# Antibody Fv changes against a Parcubacteria ribonuclease P protein

Target, the ribonuclease P protein component from unclassified Parcubacteria: MLSRANRLPRAGFEQNTGLRRTASRYFSMAYILKAPISGGAVVVSKKIAKKAVDRHLLKRRIKAILKPWCVSGRVIIIHARPGAAELPFTEMETELTALLQQSFPSGTMYTI

Starting Fv: VH: QVQLQESGPGLVAPSQSLSITCTVSGFSLTSSSVNWVRQPPGKGLEWLGMISDRGKLYYNSALKSRLSISKDNSKSQVFLKMNSLHTDDTARYYCARVSNIPLEYWGQGTTVTVSS VL: DIVLTQSPASLSASVGETVTITCRASGNINQFVAWYQQKQGKSPQLLVYYAYILEDGVPSRFSGSGSGTQYSLKINSLQPDDFGSYYCQHVLWSFTFGGGTKLEIK

Structure prediction before any mutation:
């Protein structure tokens, strides 16, 4: 017999529940604290980097930073903003980690 | 490399139960959600249910009274059981992994025929 | 439950043409939609997710778009290999598929 917990989330039928937005100088983030799945996506447009190889590199760097945070029902969408493609990796990591820590305050219990 | 493989009974009589096993490799069931999807001959895809990385269960509301999904993380196996079979349950049954957000990796599927 | 209405149900087009397939949701799904291609006798393959992100290895002639309740998959410069069925799926709050679009090459 299926329990009430085995049903699809009610919020999915009417409007987006739990979807939040925040931003930093070089990134904007849309996120859900607790969803049925855990995952992430990264968007880098031609406005941010003209060459496809540069967009793919930036996307891979952001994904690497994001991956350990996409757990425990977290859904995290990052959009790069102008200037992100020129950012050194260490500065990128610092800025993104600050956004993530600010948005996921139970991070010490769920970041690993 | 990520792989999923379904193993099922092939032929099952009406009113009986269906059991299918999805064996996975290249990823951990504690880090990914696995979905069950079926496709009747000549028809579209129908989502059946999901077991999340955290072990939570979600089912298609139209079929939920007949479905049971479980997994064994140590054996890398996900199980689908469906009771009270009808001939309309004849379909190819797939398991598929959620990678980031979508169903990125699919098994080959296993055909189940419900016939007397 | 979110219902996805996909149109057209079938479509014939010539190589080199541009086609658009649509997916309408019964409620706002905020870009949480994926598109799949299924060739005869094969498993579905992911093309697009989050409405417009191409999966790695998918040709750039495929593109997704939309917001709110209306989403589209566009295929530019149709190739013989594009023959098959296409499905949209909401992925997040429900996991329903659209009814599918069968694309036949003239």
């Amino acid at each position: 017999m299926l329990s009430r917990a085995n049903r699809l989330p009610r919020a999915g039928f009417e409007q987006n529940t739990g979807l939040r937005r925040t931003a930093s100088r070089y990134f904007s983030m849309a996120y859900i604290l607790k969803a049925p799945i855990s995952g992430g996506a990264v968007v880098v447009s031609k406005k941010i980097a003209k060459k496809a190889v540069d967009r793919h590199l930036l996307k891979r760097r952001i994904k690497a930073i994001l991956k350990p945070w996409c757990v425990s029902g977290r859904v995290i969408i990052i959009h790069a903003r102008p200037g992100a493609a020129e950012l050194p990796f260490t500065e990128m990591e610092t800025e993104l980690t600050a956004l993530l820590q600010q948005s996921f305050p139970s991070g010490t219990m769920y970041t690993i | 490399q990520v792989q999923l493989q379904e193993s099922g009974p092939g032929l099952v009589a009406p009113s009986q139960s269906l059991s299918i096993t999805c064996t996975v490799s290249g990823f951990s069931l504690t880090s990914s959600s696995v979905n069950w999807v079926r496709q009747p001959p000549g028809k579209g895809l129908e989502w059946l249910g999901m077991i999340s990385d955290r072990g939570k269960l979600y089912y298609n509301s139209a079929l939920k009274s007949r479905l049971s999904i479980s997994k064994d993380n140590s054996k890398s196996q996900v199980f689908l059981k469906m009771n009270s079979l009808h001939t309309d349950d004849t379909a190819r049954y797939y398991c598929a992994r959620v990678s980031n957000i979508p169903l990125e990796y699919w098994g080959q599927g296993t055909t189940v025929t419900v016939s007397s | 439950d979110i219902v996805l209405t996909q149109s057209p149900a079938s479509l014939s087009a010539s190589v080199g043409e541009t086609v658009t397939i649509t997916c309408r949701a019964s409620g706002n799904i905020n870009q949480f939609v994926a598109w799949y291609q299924q060739k005869q006798g094969k498993s579905p393959q992911l093309l697009v997710y989050y409405a417009y992100i191409l999966e790695d290895g998918v040709p750039s002639r495929f593109s997704g778009s939309g917001s709110g309740t209306q989403y589209s998959l566009k295929i530019n410069s149709l190739q013989p290999d594009d023959f098959g069925s296409y499905y949209c799926q909401h992925v997040l709050w429900s996991f329903t598929f659209g009814g599918g679009t069968k694309l036949e090459i003239k």

The site combines hydrophobic strand residues of the target (I32, V43, V75, I77) with loops around N16–L19 and K34–S38. At the start, the light chain covers the strands and the heavy chain gathers around target P36 and I37. Binder residues are marked heavy or light, and numbering runs sequentially along each chain. All structures and binding effects here are computed predictions, not measurements.

## 1. Heavy M50V and heavy S99L

Heavy M50 in CDR-H2 rests on target P36 and I37, while heavy S99 in CDR-H3 grazes S38. The candidate is predicted to reduce affinity and is dropped.

Valine reaches only I37, leucine finds no steady partner, and the pose shifts. Shortening the methionine may weaken support for the target loop, though neither change is tested alone.

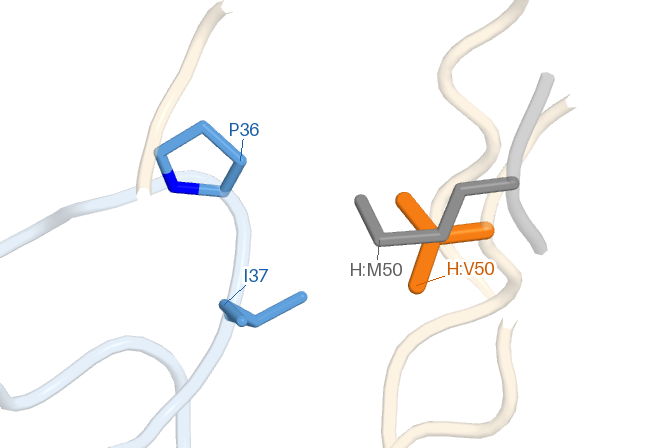
Heavy M50V beside target P36 and I37, with the old side chain gray, the new one orange and the target blue. Dashes in these pictures mark polar contacts in a single prediction; the text counts only contacts that most of the models share.

## 2. Heavy S52D and light W93H

Heavy S52 in CDR-H2 brushes target P36, and light W93 in CDR-L3 lies against I32. In the model, the pair seems to diminish affinity sharply, so neither is kept.

No reliable pose emerges, leaving no contacts to explain the loss.

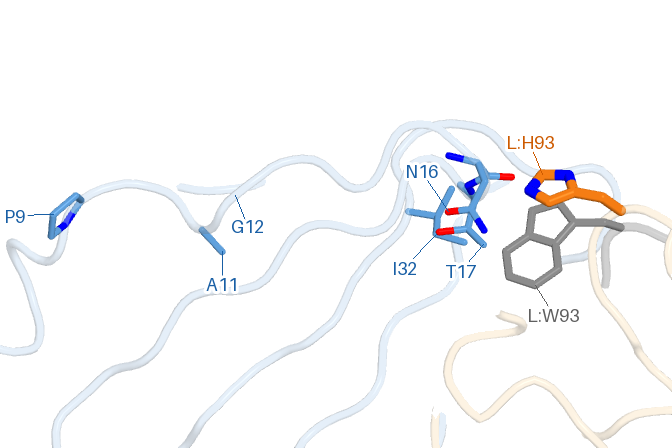
Light W93H near target N16, T17 and I32.

## 3. Light W93Y

Light W93, which touches target I32, becomes tyrosine. Predicted affinity worsens, and tryptophan stays.

The pose shifts, and tyrosine meets target T17 instead, hydrogen bonding to its backbone. In this setting, the new bond apparently does not make up for the rearrangement.

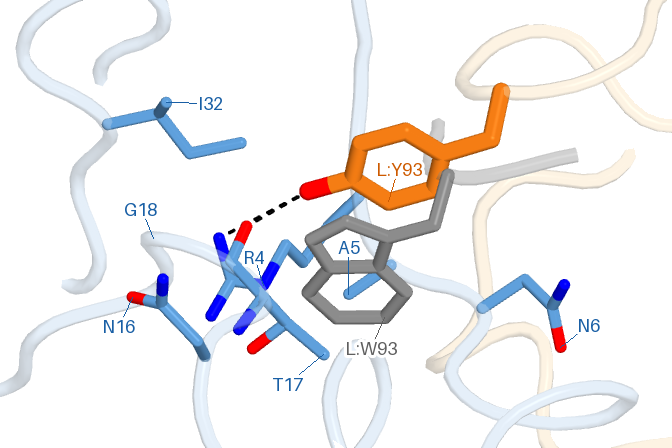
Light W93Y with target T17, G18 and I32.

## 4. Light Y52W

Light Y52 in CDR-L2 sits on target V43 and hydrogen bonds to H79. The prediction classes this change as affinity-reducing, and it is set aside.

Tryptophan keeps V43 but loses the bond as the pose moves. Its larger ring may be awkward to accommodate here.

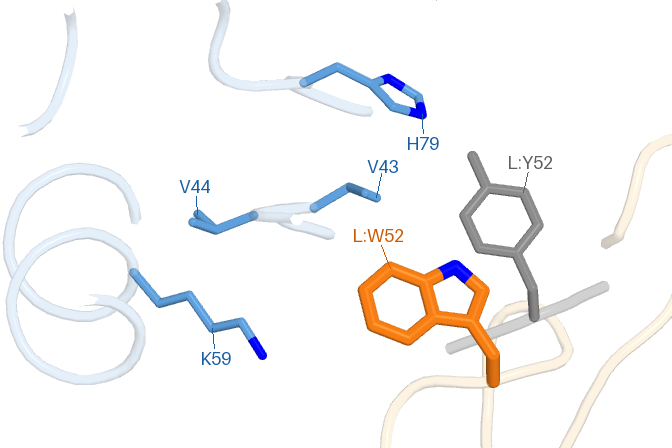
Light Y52W beside target V43 and H79.

## 5. Heavy Y58G and light N30S

Heavy Y58 in CDR-H2 contacts target P9 and P36, and light N30 in CDR-L1 contacts N16 and L19. The changes seem to diminish modelled affinity greatly and are discarded.

The complex has no dependable pose. Removing an aromatic ring from two prolines is a plausible cost, but the serine could also contribute.

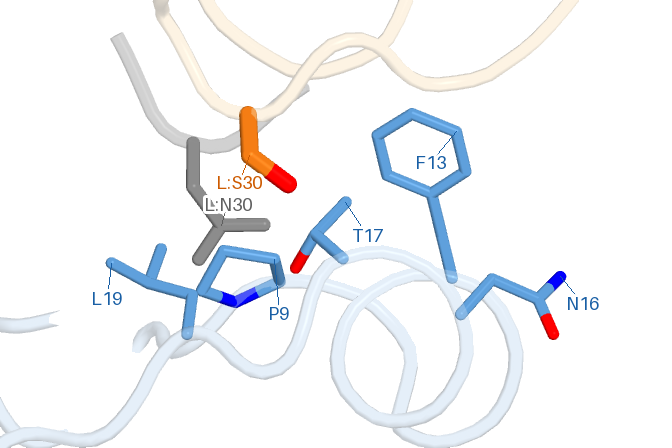
Light N30S near target N16, T17 and L19.

## 6. Heavy I101V

Heavy I101 in CDR-H3 leans on target I37. With valine, computed affinity worsens, so the starting Fv remains the working design.

Valine makes no steady contact, and light L92 also loses I37 in the shifted pose. One carbon shorter, the side chain probably lacks the necessary reach.

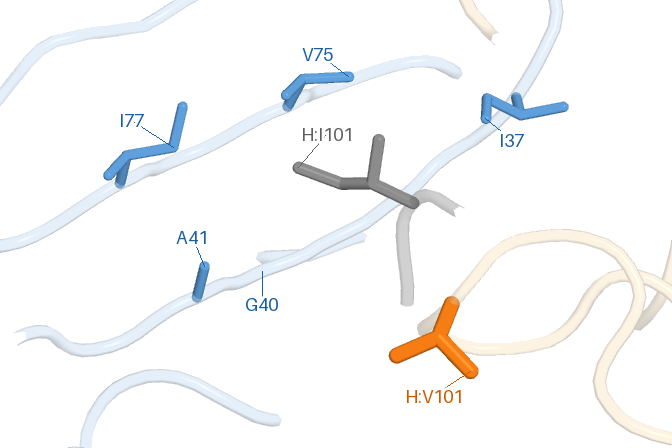
Heavy I101V with target I37, G40 and V75.

## 7. Heavy S52N and light N30D

Heavy S52 only skims target P36, while light N30 lies against N16 and L19. The candidate is predicted to enhance affinity and becomes the working design.

Heavy N52 hydrogen bonds to the P36 backbone, and light D30 bonds to target T17 while keeping L19. Heavy D53 and R54 also gain bonds to target S72, and light F32 reaches I32. Polar anchors on two separate loops likely help, although their shares cannot be separated.

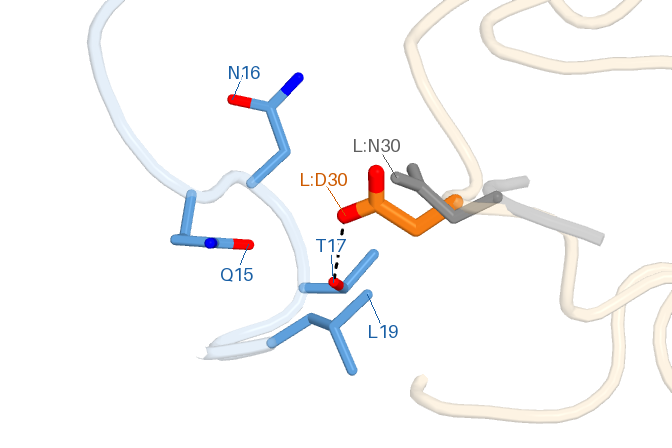
Light N30D beside target N16, T17 and L19.

## 8. Heavy I101L and heavy P102A

Neither CDR-H3 residue steadily touches the target in the working design. Together the changes seem to enhance predicted affinity, and both carry forward.

Heavy L101 settles against target G39 and V75, while heavy A102 makes no steady contact and the bonds to target S72 lapse. Leucine branches farther from the backbone than isoleucine, which may suit the space beside a glycine. Removing proline may also let the CDR adjust.

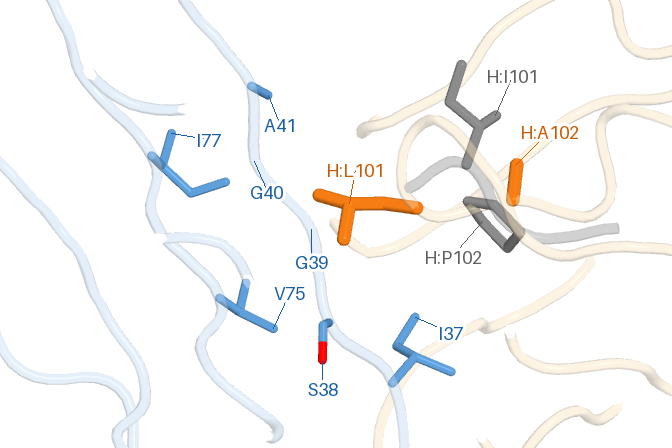
Heavy I101L and P102A near target I37, G39 and V75.

## 9. Light W93Y

Light W93 now spans target T17, I32, A35 and P36. With tyrosine, predicted affinity is roughly maintained, and the working design keeps tryptophan.

Tyrosine only brushes target F13, E14, T17 and L19. The contacts do not explain why this costs so little, but the contrast with candidate 3 suggests that the surrounding residues matter.

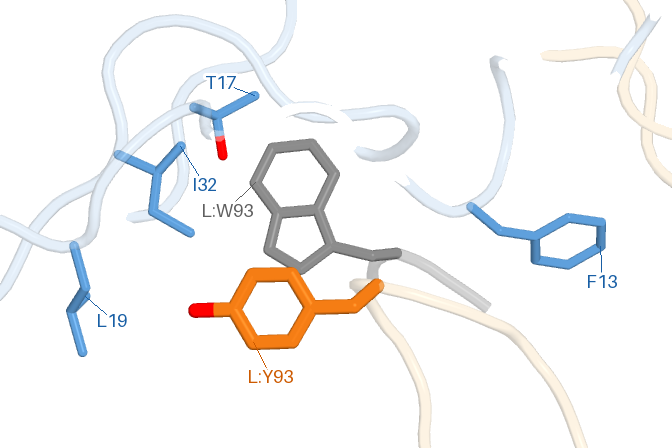
Light W93Y near target F13, T17, L19 and I32, with the old binder laid onto the new pose.

## 10. Heavy R54S and light W93R

Heavy R54 in CDR-H2 bonds to the backbone of target A35 and P36, touches S72 and lies near the positive K34. Light W93 covers target T17, I32, A35 and P36. The pair is computed to be about affinity-neutral and is not adopted.

The pose shifts and serine loses contact, while light R93 bonds to the target N16 backbone and touches T17. Relief of repulsion from K34, along with the new bond, may offset the losses.

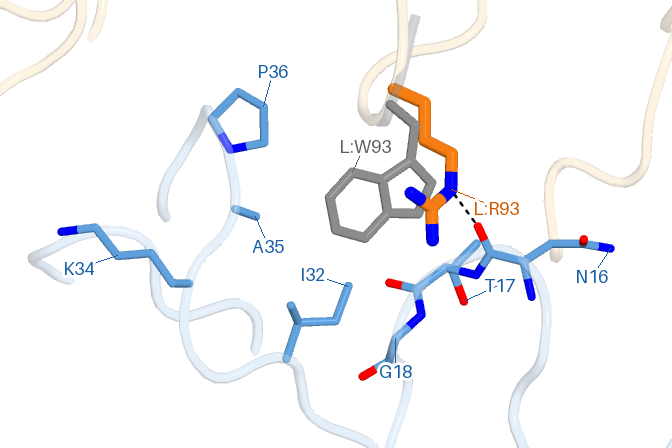
Light W93R with target N16, T17, I32 and P36.

## 11. Heavy N52D and light Y50R

Heavy N52 bonds to the backbone of target P36, and light Y50 in CDR-L2 rests on I77. Predicted affinity worsens greatly, and both changes are dropped.

Aspartate, which cannot donate a hydrogen bond to a backbone carbonyl, loses contact, and heavy R54 loses its own P36 bond. Light R50 keeps I77 but brings positive charge close to target R21. Either effect could be responsible.

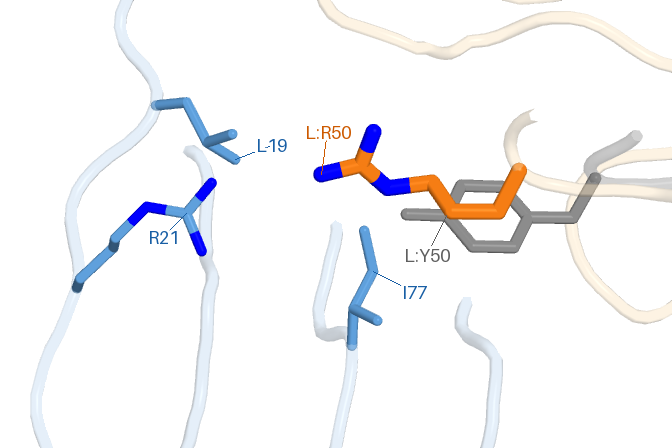
Light Y50R beside target L19, R21 and I77.

## 12. Light Y52L

Light Y52 touches target V43 but by now has no bond to H79. The prediction classes leucine as affinity-enhancing, and it joins the working design.

Leucine holds V43, while heavy L101 gains target I37 and light F32 gains I77. Taken with the tryptophan result, this suggests that a compact hydrophobic side chain lets the wider interface seat more closely.

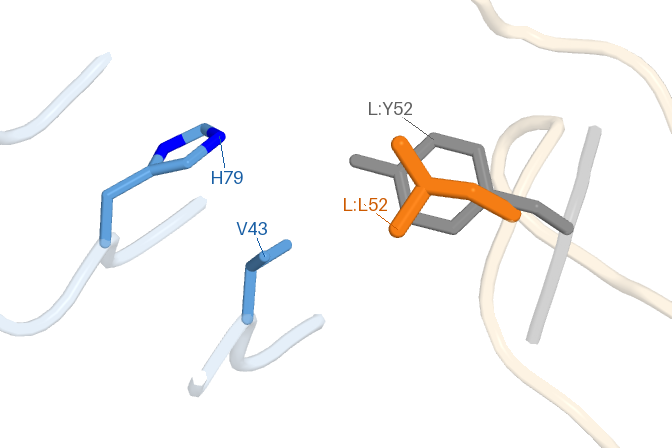
Light Y52L next to target V43 and H79.

## 13. Light F32Y and light T96I

Light F32 in CDR-L1 nestles among target L19, I32, V75 and I77, whereas light T96 in CDR-L3 has no steady contact. The pair seems to diminish computed affinity and is not kept.

Tyrosine only grazes the patch, and isoleucine finds no partner. Light D30 also loses its hold on target T17 and L19. A hydroxyl probably fits poorly among these nonpolar side chains, though an indirect effect of light T96I remains possible.

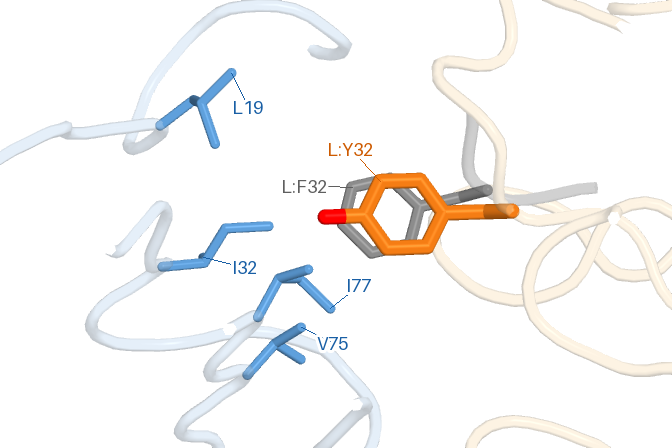
Light F32Y with target L19, I32, V75 and I77.

## 14. Heavy R54S and light W93S

Heavy R54 bonds to the backbone of target A35 and P36 and touches S72. Light W93 bonds to the target T17 backbone and also covers I32, A35 and P36. Modelled affinity is about maintained, and the working design stands.

Heavy S54 has no steady contact, and light S93 merely skims target F13 and T17. Light D30 trades its T17 bond for a salt bridge to target R21, and heavy D53 bonds to S72. These gains may compensate for the two large side chains.

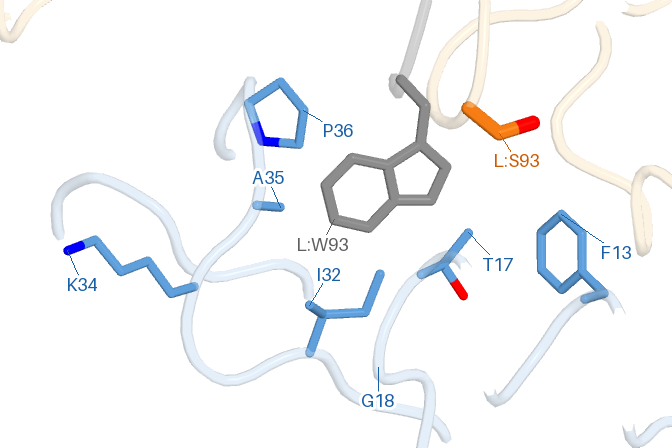
Light W93S near target F13, T17, I32 and P36.

## 15. Heavy N52I and light F32W

Heavy N52 bonds to the target P36 backbone, and light F32 contacts L19, I32, V75 and I77. The candidate is predicted to be strongly affinity-reducing and is discarded.

Isoleucine touches P36 but cannot supply the bond, while tryptophan retains only V75 and I77 in a shifted pose. A missing polar anchor and an oversized ring may both contribute.

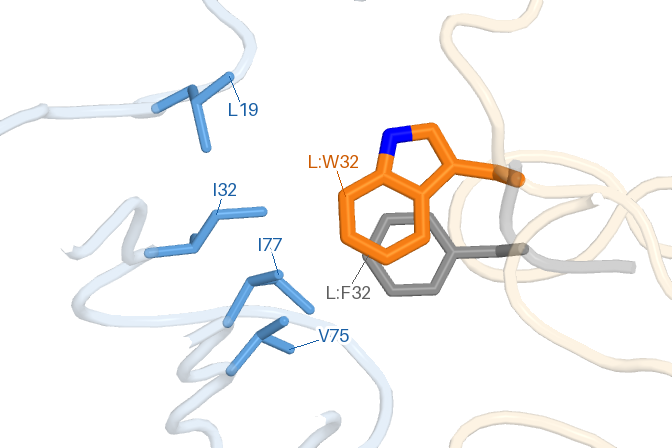
Light F32W beside target L19, I32, V75 and I77.

## 16. Heavy L101F and light L92G

Heavy L101 fits against target I37, G39, G40 and V75, and light L92 in CDR-L3 touches I32. The changes seem to diminish predicted affinity sharply, and neither is kept.

Phenylalanine gains target A41 and I77 but leaves I37, and glycine gives up I32. The pose shifts, with light D30 losing its bond to target T17 and light L52 leaving V43. Added bulk at one position and lost support at the other may unseat the Fv.

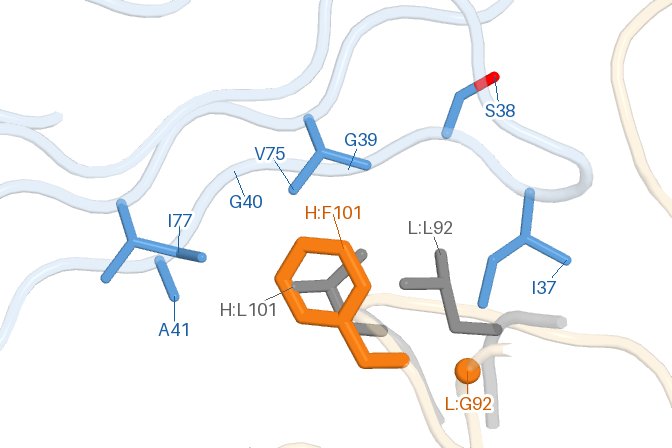
Heavy L101F and light L92G with target I37, G39, G40, V75 and I77.

## The final design and what the target favors

The best design carries heavy S52N, I101L and P102A with light N30D and Y52L. It is predicted to bind far better than the starting Fv, with a confidently modelled interface.

Final Fv: VH: QVQLQESGPGLVAPSQSLSITCTVSGFSLTSSSVNWVRQPPGKGLEWLGMINDRGKLYYNSALKSRLSISKDNSKSQVFLKMNSLHTDDTARYYCARVSNLALEYWGQGTTVTVSS VL: DIVLTQSPASLSASVGETVTITCRASGNIDQFVAWYQQKQGKSPQLLVYYALILEDGVPSRFSGSGSGTQYSLKINSLQPDDFGSYYCQHVLWSFTFGGGTKLEIK

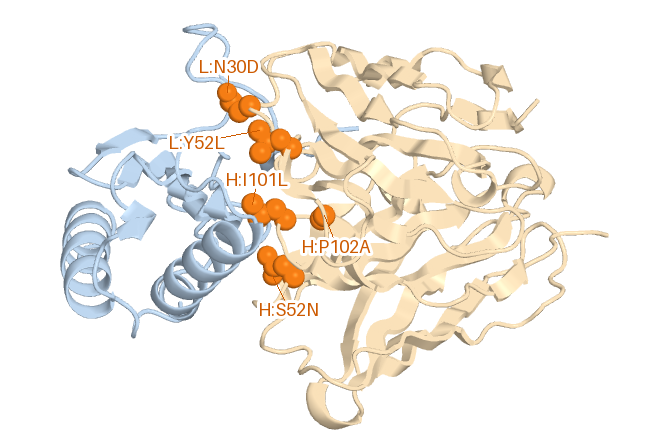
The whole final complex, with the target pale blue, the binder pale orange and side chains that differ from the start as orange spheres.

The predictions favor closely sized hydrophobic side chains over the target's strands: light F32 on I32, V75 and I77, light L52 on V43, and heavy L101 against I37, G39, G40 and V75. Light Y50 and L92 complete that cover, while heavy M50, Y58 and V98 and light F95 surround target P36 and I37.

At the loops, they favor a hydrogen bond donor, heavy N52, for the target P36 backbone, together with an acceptor, light D30, for T17. Heavy R54 and light W93 look well connected, yet replacing both in the improved designs changes predicted affinity little.

The predictions argue against shortening heavy 101 or enlarging light 52. Paired changes also suggest, less directly, avoiding aspartate or isoleucine at heavy 52, a hydroxyl or larger ring at light 32, extra bulk at heavy 101, positive charge near target R21, and trimming heavy M50, heavy Y58 or light L92.